# A nanobody against an Mrr domain protein

The target, a type IV restriction endonuclease Mrr domain-containing protein from Cyanophyceae: MYFPSELSLKKFLFVFFKVHGYEAATEVLLKGGGKADLITSAYIIECKKVLTRSHLFEAAGQLTTYLKARPDKLLVIAGLTPVSGMYDAKQAAQRLENVGYSVWFIDELEIFKSFYKRWYELF

The starting nanobody: EVQLAESGGGLVEPGGSLRLSCAASGRPIPLDDGGWGRQAPGKQRELVATIDSPGDTEYVDSVKGRFTISRDNAKNTVYLQMNSLKPEDTAVYYCNAKATYSSTRRTDSWGQGTQVTVSS

This is the structural model for those sequences.
Amino acid sequence: MYFPSELSLKKFLFVFFKVHGYEAATEVLLKGGGKADLITSAYIIECKKVLTRSHLFEAAGQLTTYLKARPDKLLVIAGLTPVSGMYDAKQAAQRLENVGYSVWFIDELEIFKSFYKRWYELF
Amino acid sequence: EVQLAESGGGLVEPGGSLRLSCAASGRPIPLDDGGWGRQAPGKQRELVATIDSPGDTEYVDSVKGRFTISRDNAKNTVYLQMNSLKPEDTAVYYCNAKATYSSTRRTDSWGQGTQVTVSS
């Protein structure tokens, strides 16, 4: 699974949710400041091209600022599994999941892998 | 955690119709697959209809052409339209949902079931 940019990964997730019948919007300005990468009927999602340890904690910090504006949403960090530093990234992800974030390594989740095959065939 | 609640079961005459609903509540998630299984007395539970995330459906031969599975992701609901019901369709019908929360957290959940009885 490959994305040329963080923007292309964000567009992929946006289209995924729209095709599956969810309400979704990108680049949403939130009350209290900050711009969420993607909001759906269920989630606030921060996207990183690759989920390194540092990117995971950066995304978590961003999501925390959004929680006050939308406490009804689940907090998600989404991106690709890193080739280098995978062990540290997976440990950081587990720590974040223990405190209420959801971490999606997109290339490891069958629902996104299956959609990526269809996405690639269409575009 | 996903909670599944079935409804729409009951007593119906042969040739009749019922519509089963399965509402998912609790944490909203992207559903990988939805489905309906049934368990007749003295038998093991078996899947009879499935619908995947793109919306592709599969059915066992005994219900094909009579049953239709559908989904409404905005409502987190899966439906089973049952037409031309036969006495051999008598069973407890269970909703199934497979969900992926993360690379290490996946669930395969079943509802508590709804009774469908087809008799004259």
């Amino acid at each position: 699974m490959y994305f040329p940019s963080e923007l292309s990964l964000k567009k992929f997730l946006f289209v995924f949710f729209k095709v599956h019948g969810y309400e979704a919007a990108t680049e949403v300005l939130l009350k209290g400041g900050g711009k969420a990468d993607l909001i759906t009927s269920a989630y606030i999602i921060e996207c990183k091209k690759v989920l390194t340890r540092s990117h995971l904690f950066e995304a978590a910090g961003q999501l925390t600022t959004y929680l006050k504006a939308r406490p009804d949403k689940l907090l998600v960090i989404a991106g690709l599994t890193p080739v280098s530093g995978m062990y540290d990234a997976k440990q950081a992800a587990q720590r974040l999941e223990n405190v209420g974030y959801s971490v999606w390594f997109i290339d490891e989740l069958e629902i996104f892998k299956s959609f990526y095959k269809r996405w690639y065939e269409l575009f | 955690e996903v909670q599944l609640a079935e409804s729409g079961g009951g007593l119906v005459e042969p040739g009749g119709s019922l519509r089963l609903s399965c509402a998912a509540s609790g944490r909203p998630i992207p559903l990988d697959d939805g489905g309906w299984g049934r368990q007749a007395p003295g038998k093991q539970r078996e899947l009879v209809a499935t619908i995947d995330s793109p919306g592709d459906t599969e059915y066992v031969d005994s219900v094909k052409g009579r049953f239709t599975i559908s989904r409404d992701n905005a409502k987190n609901t899966v439906y089973l339209q049952m037409n031309s019901l036969k006495p051999e369709d008598t069973a407890v019908y269970y909703c199934n949902a497979k969900a992926t929360y993360s690379s290490t957290r996946r669930t395969d959940s079943w509802g508590q079931g709804t009774q469908v009885t087809v008799s004259s």

Residues are numbered sequentially along each chain, not by an antibody scheme, and mutations always refer to the binder. The target site included helical residues (F16, F17, H20, E97, I111), loop residues (Y22, L109) and strands (Y43, S102 to F105). All structures and binding changes came from computation, with no laboratory measurement. Each trial mutated the reference, the best design so far.

## The three binding loops

Trial 1 made P30→R in CDR1, D56→E in CDR2 and S102→L in CDR3. The starting design had no reliable pose, so their contacts were unknown. Predicted affinity decreased relative to the start. The variant had no dependable pose either, leaving the cause open.

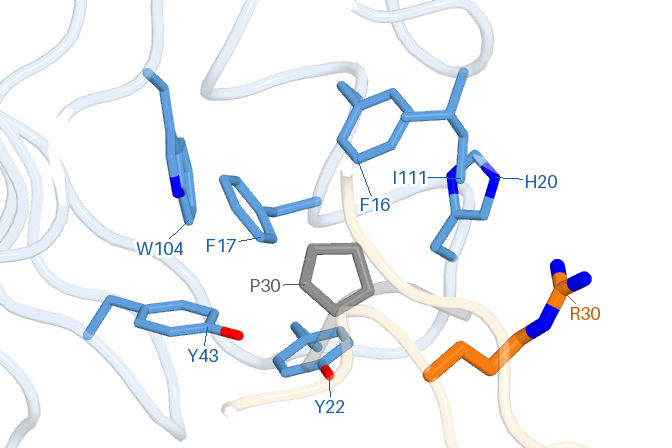
P30→R with target F16, Y22 and Y43, showing the old side chain in gray, the new in orange and target residues in blue. In every panel, a dashed line is a polar contact in that particular model; the description keeps to bonds found in a majority of the models.

Trial 2 made S53→L alone, at a CDR2 serine with no assignable contacts. Predicted affinity improved, and this became the reference. A pose emerged with L53 against target F16, H20 and Y22. Leucine probably supplied a nonpolar surface for these rings that serine lacked.

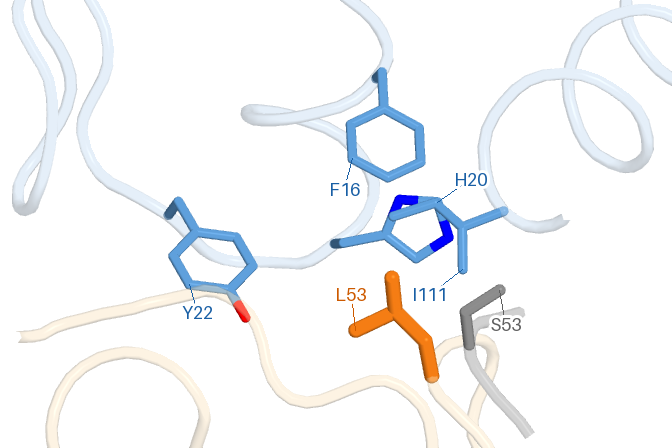
S53→L with target F16, H20 and Y22.

Trial 3 combined L31→F, T100→V and S102→L. L31 had grazed target Y22, T100 had rested on target L109, and binder S102 had hydrogen-bonded to target E97. Together they hurt predicted binding. The pose became uncertain. Leucine could not replace serine's hydrogen bond, one possible cause among three mutations.

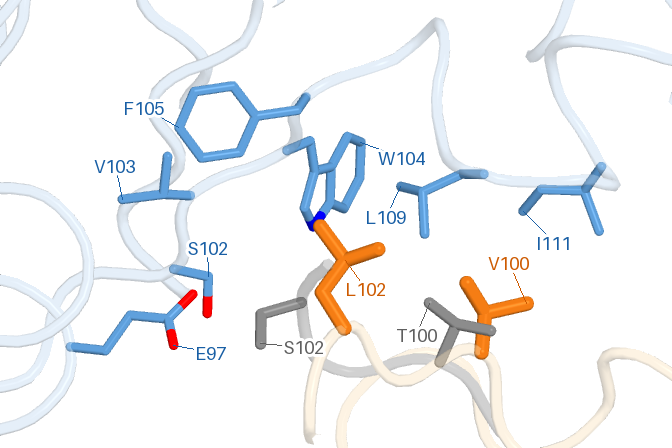
S102→L and T100→V, overlaid on the earlier pose, with target E97 and L109.

## CDR3 and the target strand

Trial 4 paired Y101→I with S103→T. The backbone of binder Y101 had bonded to target S102 and W104, while S103 had bonded to the backbone of target V103 and F105 and lain against the F105 side chain. The prediction was an improvement, and both were carried forward. Those contacts persisted, T103 also reached target E108, and binder R105 gained a salt bridge to target E97. Both new residues are β-branched and may have steadied an extended backbone, though neither was tested alone.

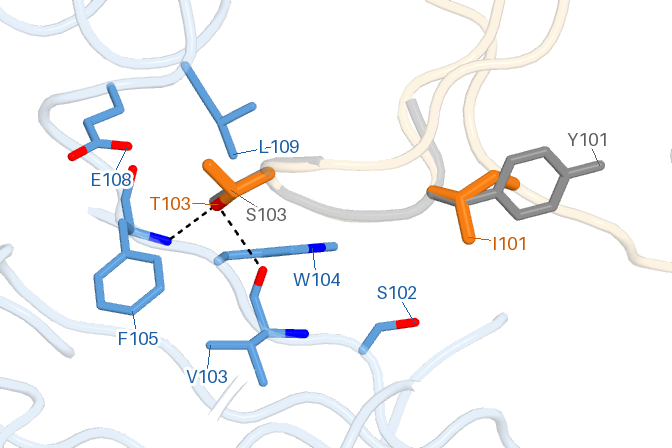
S103→T and Y101→I with target V103, W104, F105 and E108.

Trial 5 made L31→E and R105→A. L31 had brushed target Y22, while R105 had held the E97 salt bridge and hydrogen bonds to target Y101 and S102. The takeaway was that predicted binding deteriorated sharply. No trustworthy pose remained. Alanine could make none of arginine's side-chain bonds, although the new charge at 31 may also have mattered.

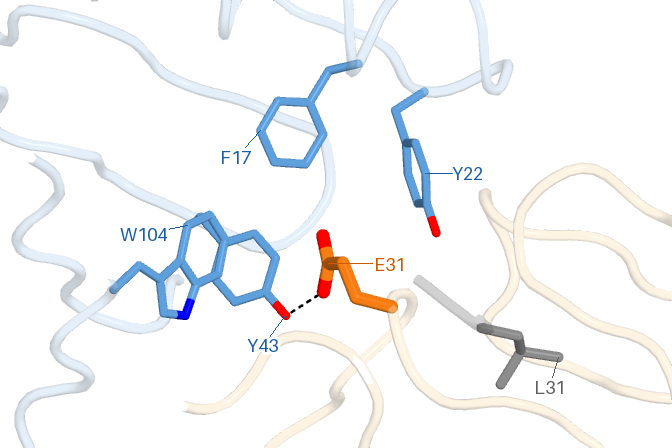
L31→E with target F17, Y22 and Y43.

## The aromatic patch and E97

Trial 6 combined L31→R, D32→G and L53→F. L31 had skimmed target Y22, D32 had contacted target I111, and L53 had sat against target F16, H20, Y22 and I111. The variant lost much of its predicted affinity. It could not be placed reliably. Phenylalanine may have crowded the patch, but added charge and a more flexible CDR1 were equally plausible causes.

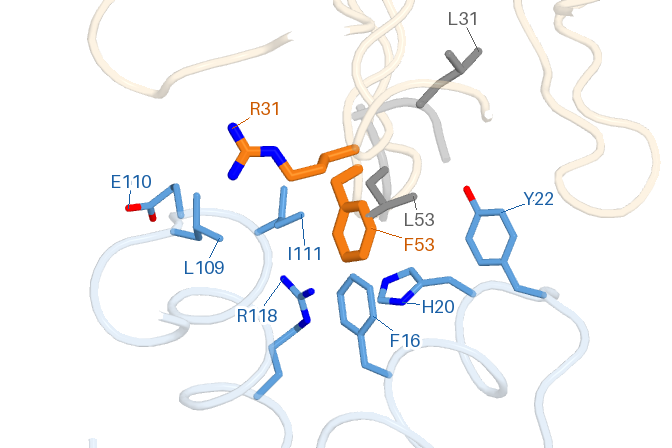
L53→F and L31→R, overlaid on the earlier pose, with target F16, H20 and Y22.

Trial 7 paired L31→R with S102→G, replacing the light contact with target Y22 and the serine that touched target E97 and S102. Predicted affinity fell steeply against the reference. The pose was again unresolved. Glycine lacked the hydroxyl for E97, but L31→R, shared with trial 6, could also have been responsible.

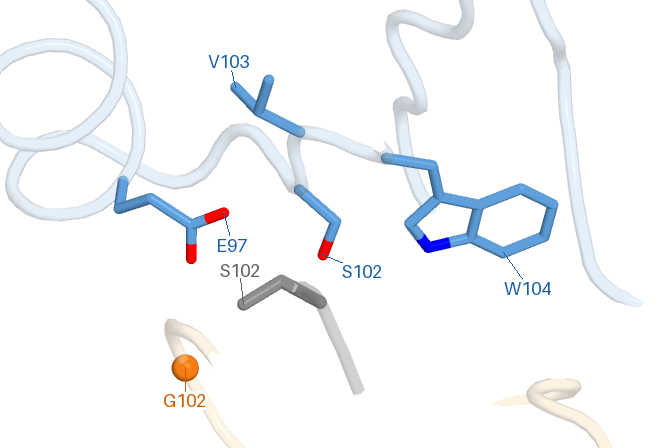
S102→G, overlaid on the earlier pose, with target E97 and S102.

Trial 8 made P30→G, L53→Y and P54→R. P30 had lain on target Y22 and Y43, L53 on the patch around target F16, and P54 on target R118. Modelled affinity worsened greatly. No clear pose survived. Likely liabilities included lost packing at 30, another large ring at 53, and a positive charge beside target R118.

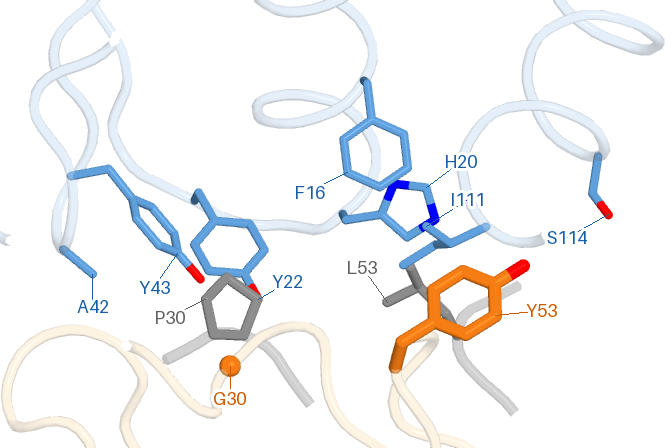
L53→Y and P30→G with target F16, H20, Y22 and Y43.

Trial 9 changed CDR3 with I101→S, S102→Y and T104→I. I101 had made backbone bonds to target S102 and W104, binder S102 had bonded to target E97, and T104 had lightly touched target Q94 and E97. The set badly hurt predicted binding. The variant had no settled pose, perhaps because larger side chains near E97 disturbed the strand pairing.

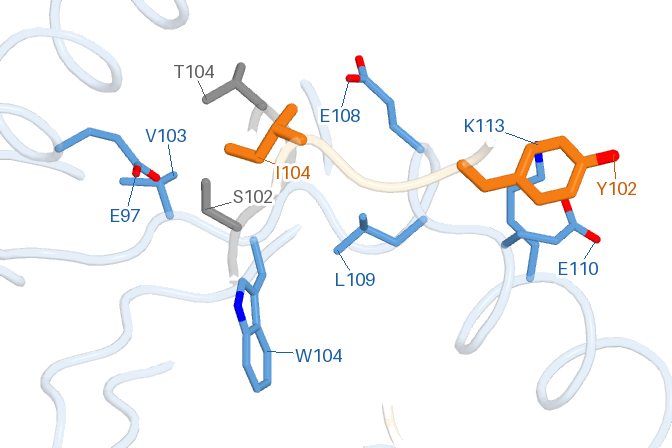
S102→Y and T104→I, overlaid on the earlier pose, with target E97, V103 and W104.

Trial 10 combined P30→V, L31→I and L53→I. P30 had contacted target Y22 and Y43, L31 had grazed Y22, and L53 had covered target F16, H20, Y22 and I111. The model indicated an improvement, giving a new reference. V30 added packing on target F17 and a backbone hydrogen bond to Y43, plausibly helped by replacing proline, which has no amide hydrogen. I31 still only grazed Y22, and I53 kept just F16 and H20. Binder R27 gained contacts with target A42 and D72, and P28 with target S41. Credit belonged to the set.

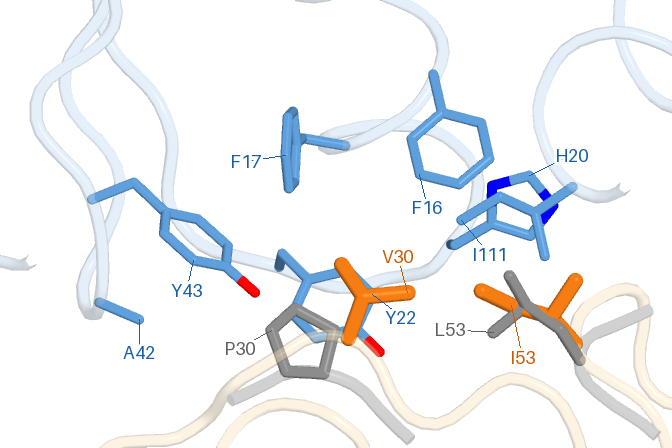
P30→V and L53→I with target F16, F17, H20 and Y43.

## The periphery of the interface

Trial 11 paired P28→N with I101→Y. P28 had rested on target S41, and the I101 backbone had bonded to target W104. Here predicted binding deteriorated. N28 contacted target Y22 instead, and the restored tyrosine kept the W104 bond, so the contacts offered no clear explanation.

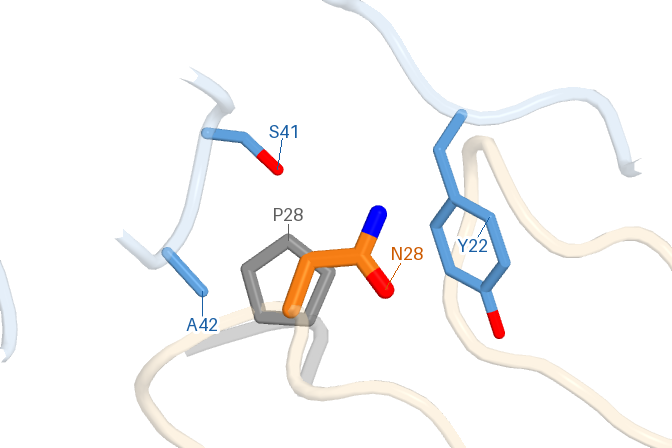
P28→N with target Y22, S41 and A42.

Trial 12 made S102→N and T104→W. The serine had bonded to target E97 and touched target S102, while T104 had brushed target Q94 and E97. The variant suffered a large loss of predicted affinity. W104 of the binder packed on target A93, E97 and F105, but N102 lost the E97 hydrogen bond. CDR1 also exchanged contacts, with I29 leaving target Y43. The bulkier pair probably shifted the binder out of its better fit.

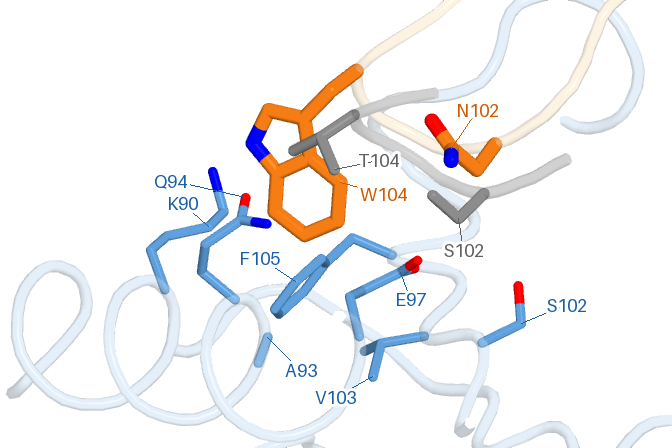
S102→N and T104→W with target A93, E97 and F105.

Trial 13 made D56→E alone, at a CDR2 position without lasting target contact. Predicted affinity was roughly maintained, and the reference stayed. E56 also found no steady partner, which probably explained why a longer side chain of the same charge mattered little.

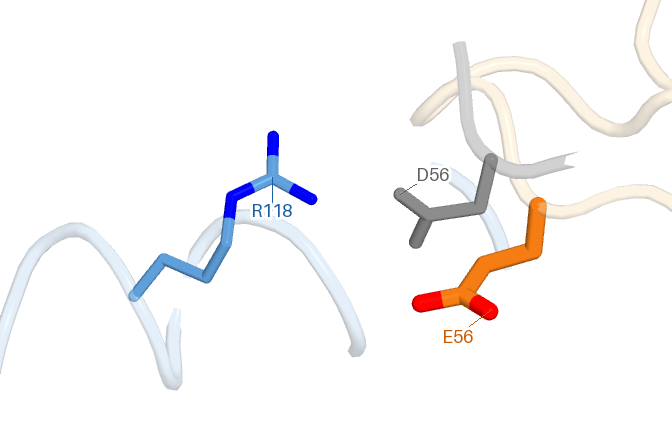
D56→E with target R118.

Trial 14 paired R27→Y with P28→M. R27 had packed on target A42 and L74 and bonded to the backbone of target D72, while P28 had touched target S41. Computed affinity worsened sharply. Y27 retained only L74, and M28 made a backbone bond to target Y43. Binder T104 gained a bond to target E97, but R105 lost its bonds to target Y101 and S102. Losing polar contacts at both arginines probably outweighed the gains.

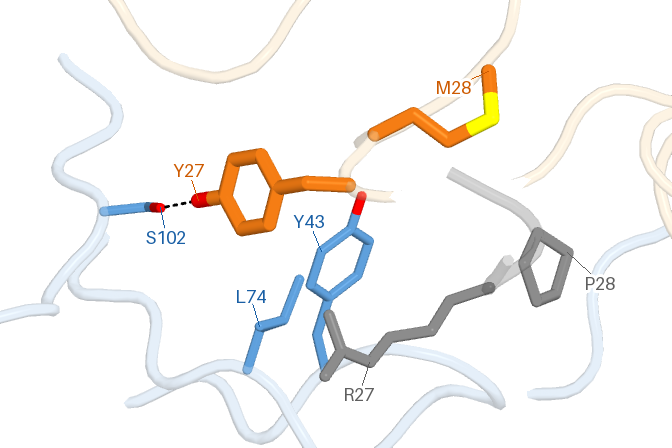
R27→Y and P28→M, with the old binder overlaid on the new pose, beside target Y43 and L74.

Trial 15 made V30→A and P54→L. V30 had packed on target F17, Y22 and Y43, with a backbone bond to Y43, and P54 had touched target R118. The pair strongly hurt predicted binding. The pose became unreliable. Alanine may have underfilled the space among the rings, or leucine may have crowded R118.

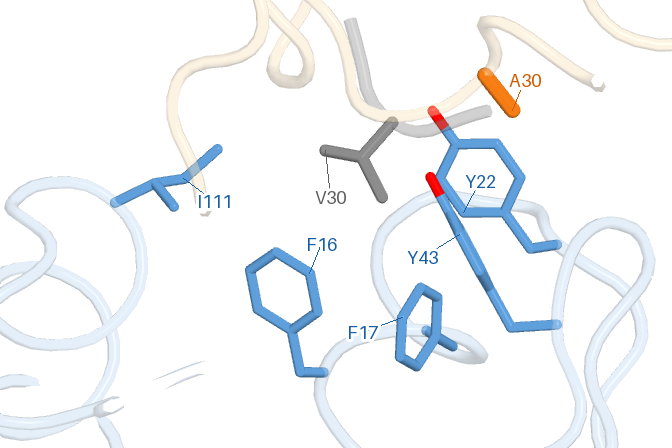
V30→A with target F17, Y22 and Y43.

Trial 16 paired P28→N with P54→A, replacing the prolines that touched target S41 and R118. The prediction was an improvement, and both were kept. N28 lay against target Y22, and A54 only brushed R118. V30 gained packing on target F16, and I31 gained a backbone bond to Y22. Removing two prolines may have let the loops settle closer. P28→N had fared worse alongside I101→Y, so its effect alone remained unknown.

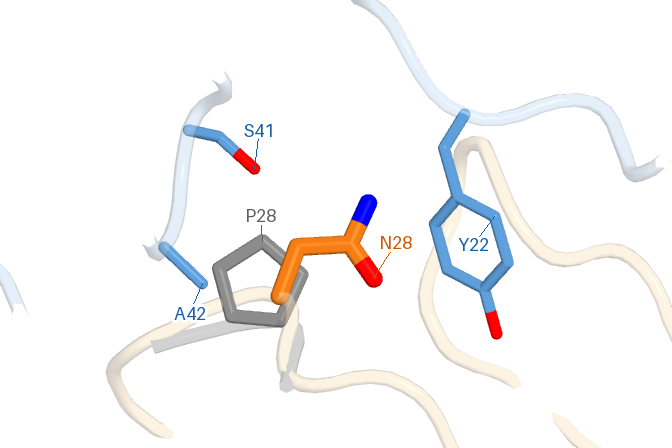
P28→N with target Y22, S41 and A42.

## The whole interface

The best design came from trial 16, with a confident modelled interface and far better predicted binding than the start: EVQLAESGGGLVEPGGSLRLSCAASGRNIVIDDGGWGRQAPGKQRELVATIDIAGDTEYVDSVKGRFTISRDNAKNTVYLQMNSLKPEDTAVYYCNAKATISTTRRTDSWGQGTQVTVSS

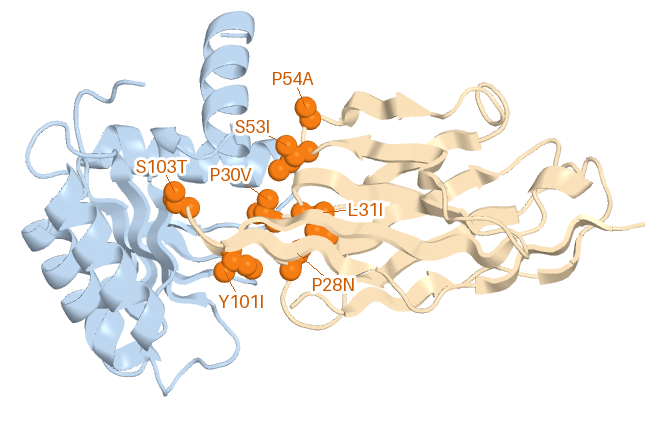
The final complex, with the target in pale blue, the binder in pale orange and side chains changed from the start as orange spheres.

The predictions favored medium aliphatic side chains against the target's aromatic patch: valine at binder position 30 for F16, F17, Y22 and Y43, and leucine or isoleucine at 53 for F16 and H20. Only S53→L was isolated as a gain. Binder N28, I29 and I31 completed the CDR1 surface, with R27 reaching the backbone of target D72.

In CDR3, they favored β-branched I101 and T103, whose backbones bonded to the target strand, with a small hydroxyl at 102 and arginine at 105 to engage target E97.

They disfavored combinations containing aromatics at binder 53, charges at 31, glycine or alanine at 30, bulky residues at 104, or replacements for R27, S102 or R105. Because those mutations always came in groups, each warning remained an inference.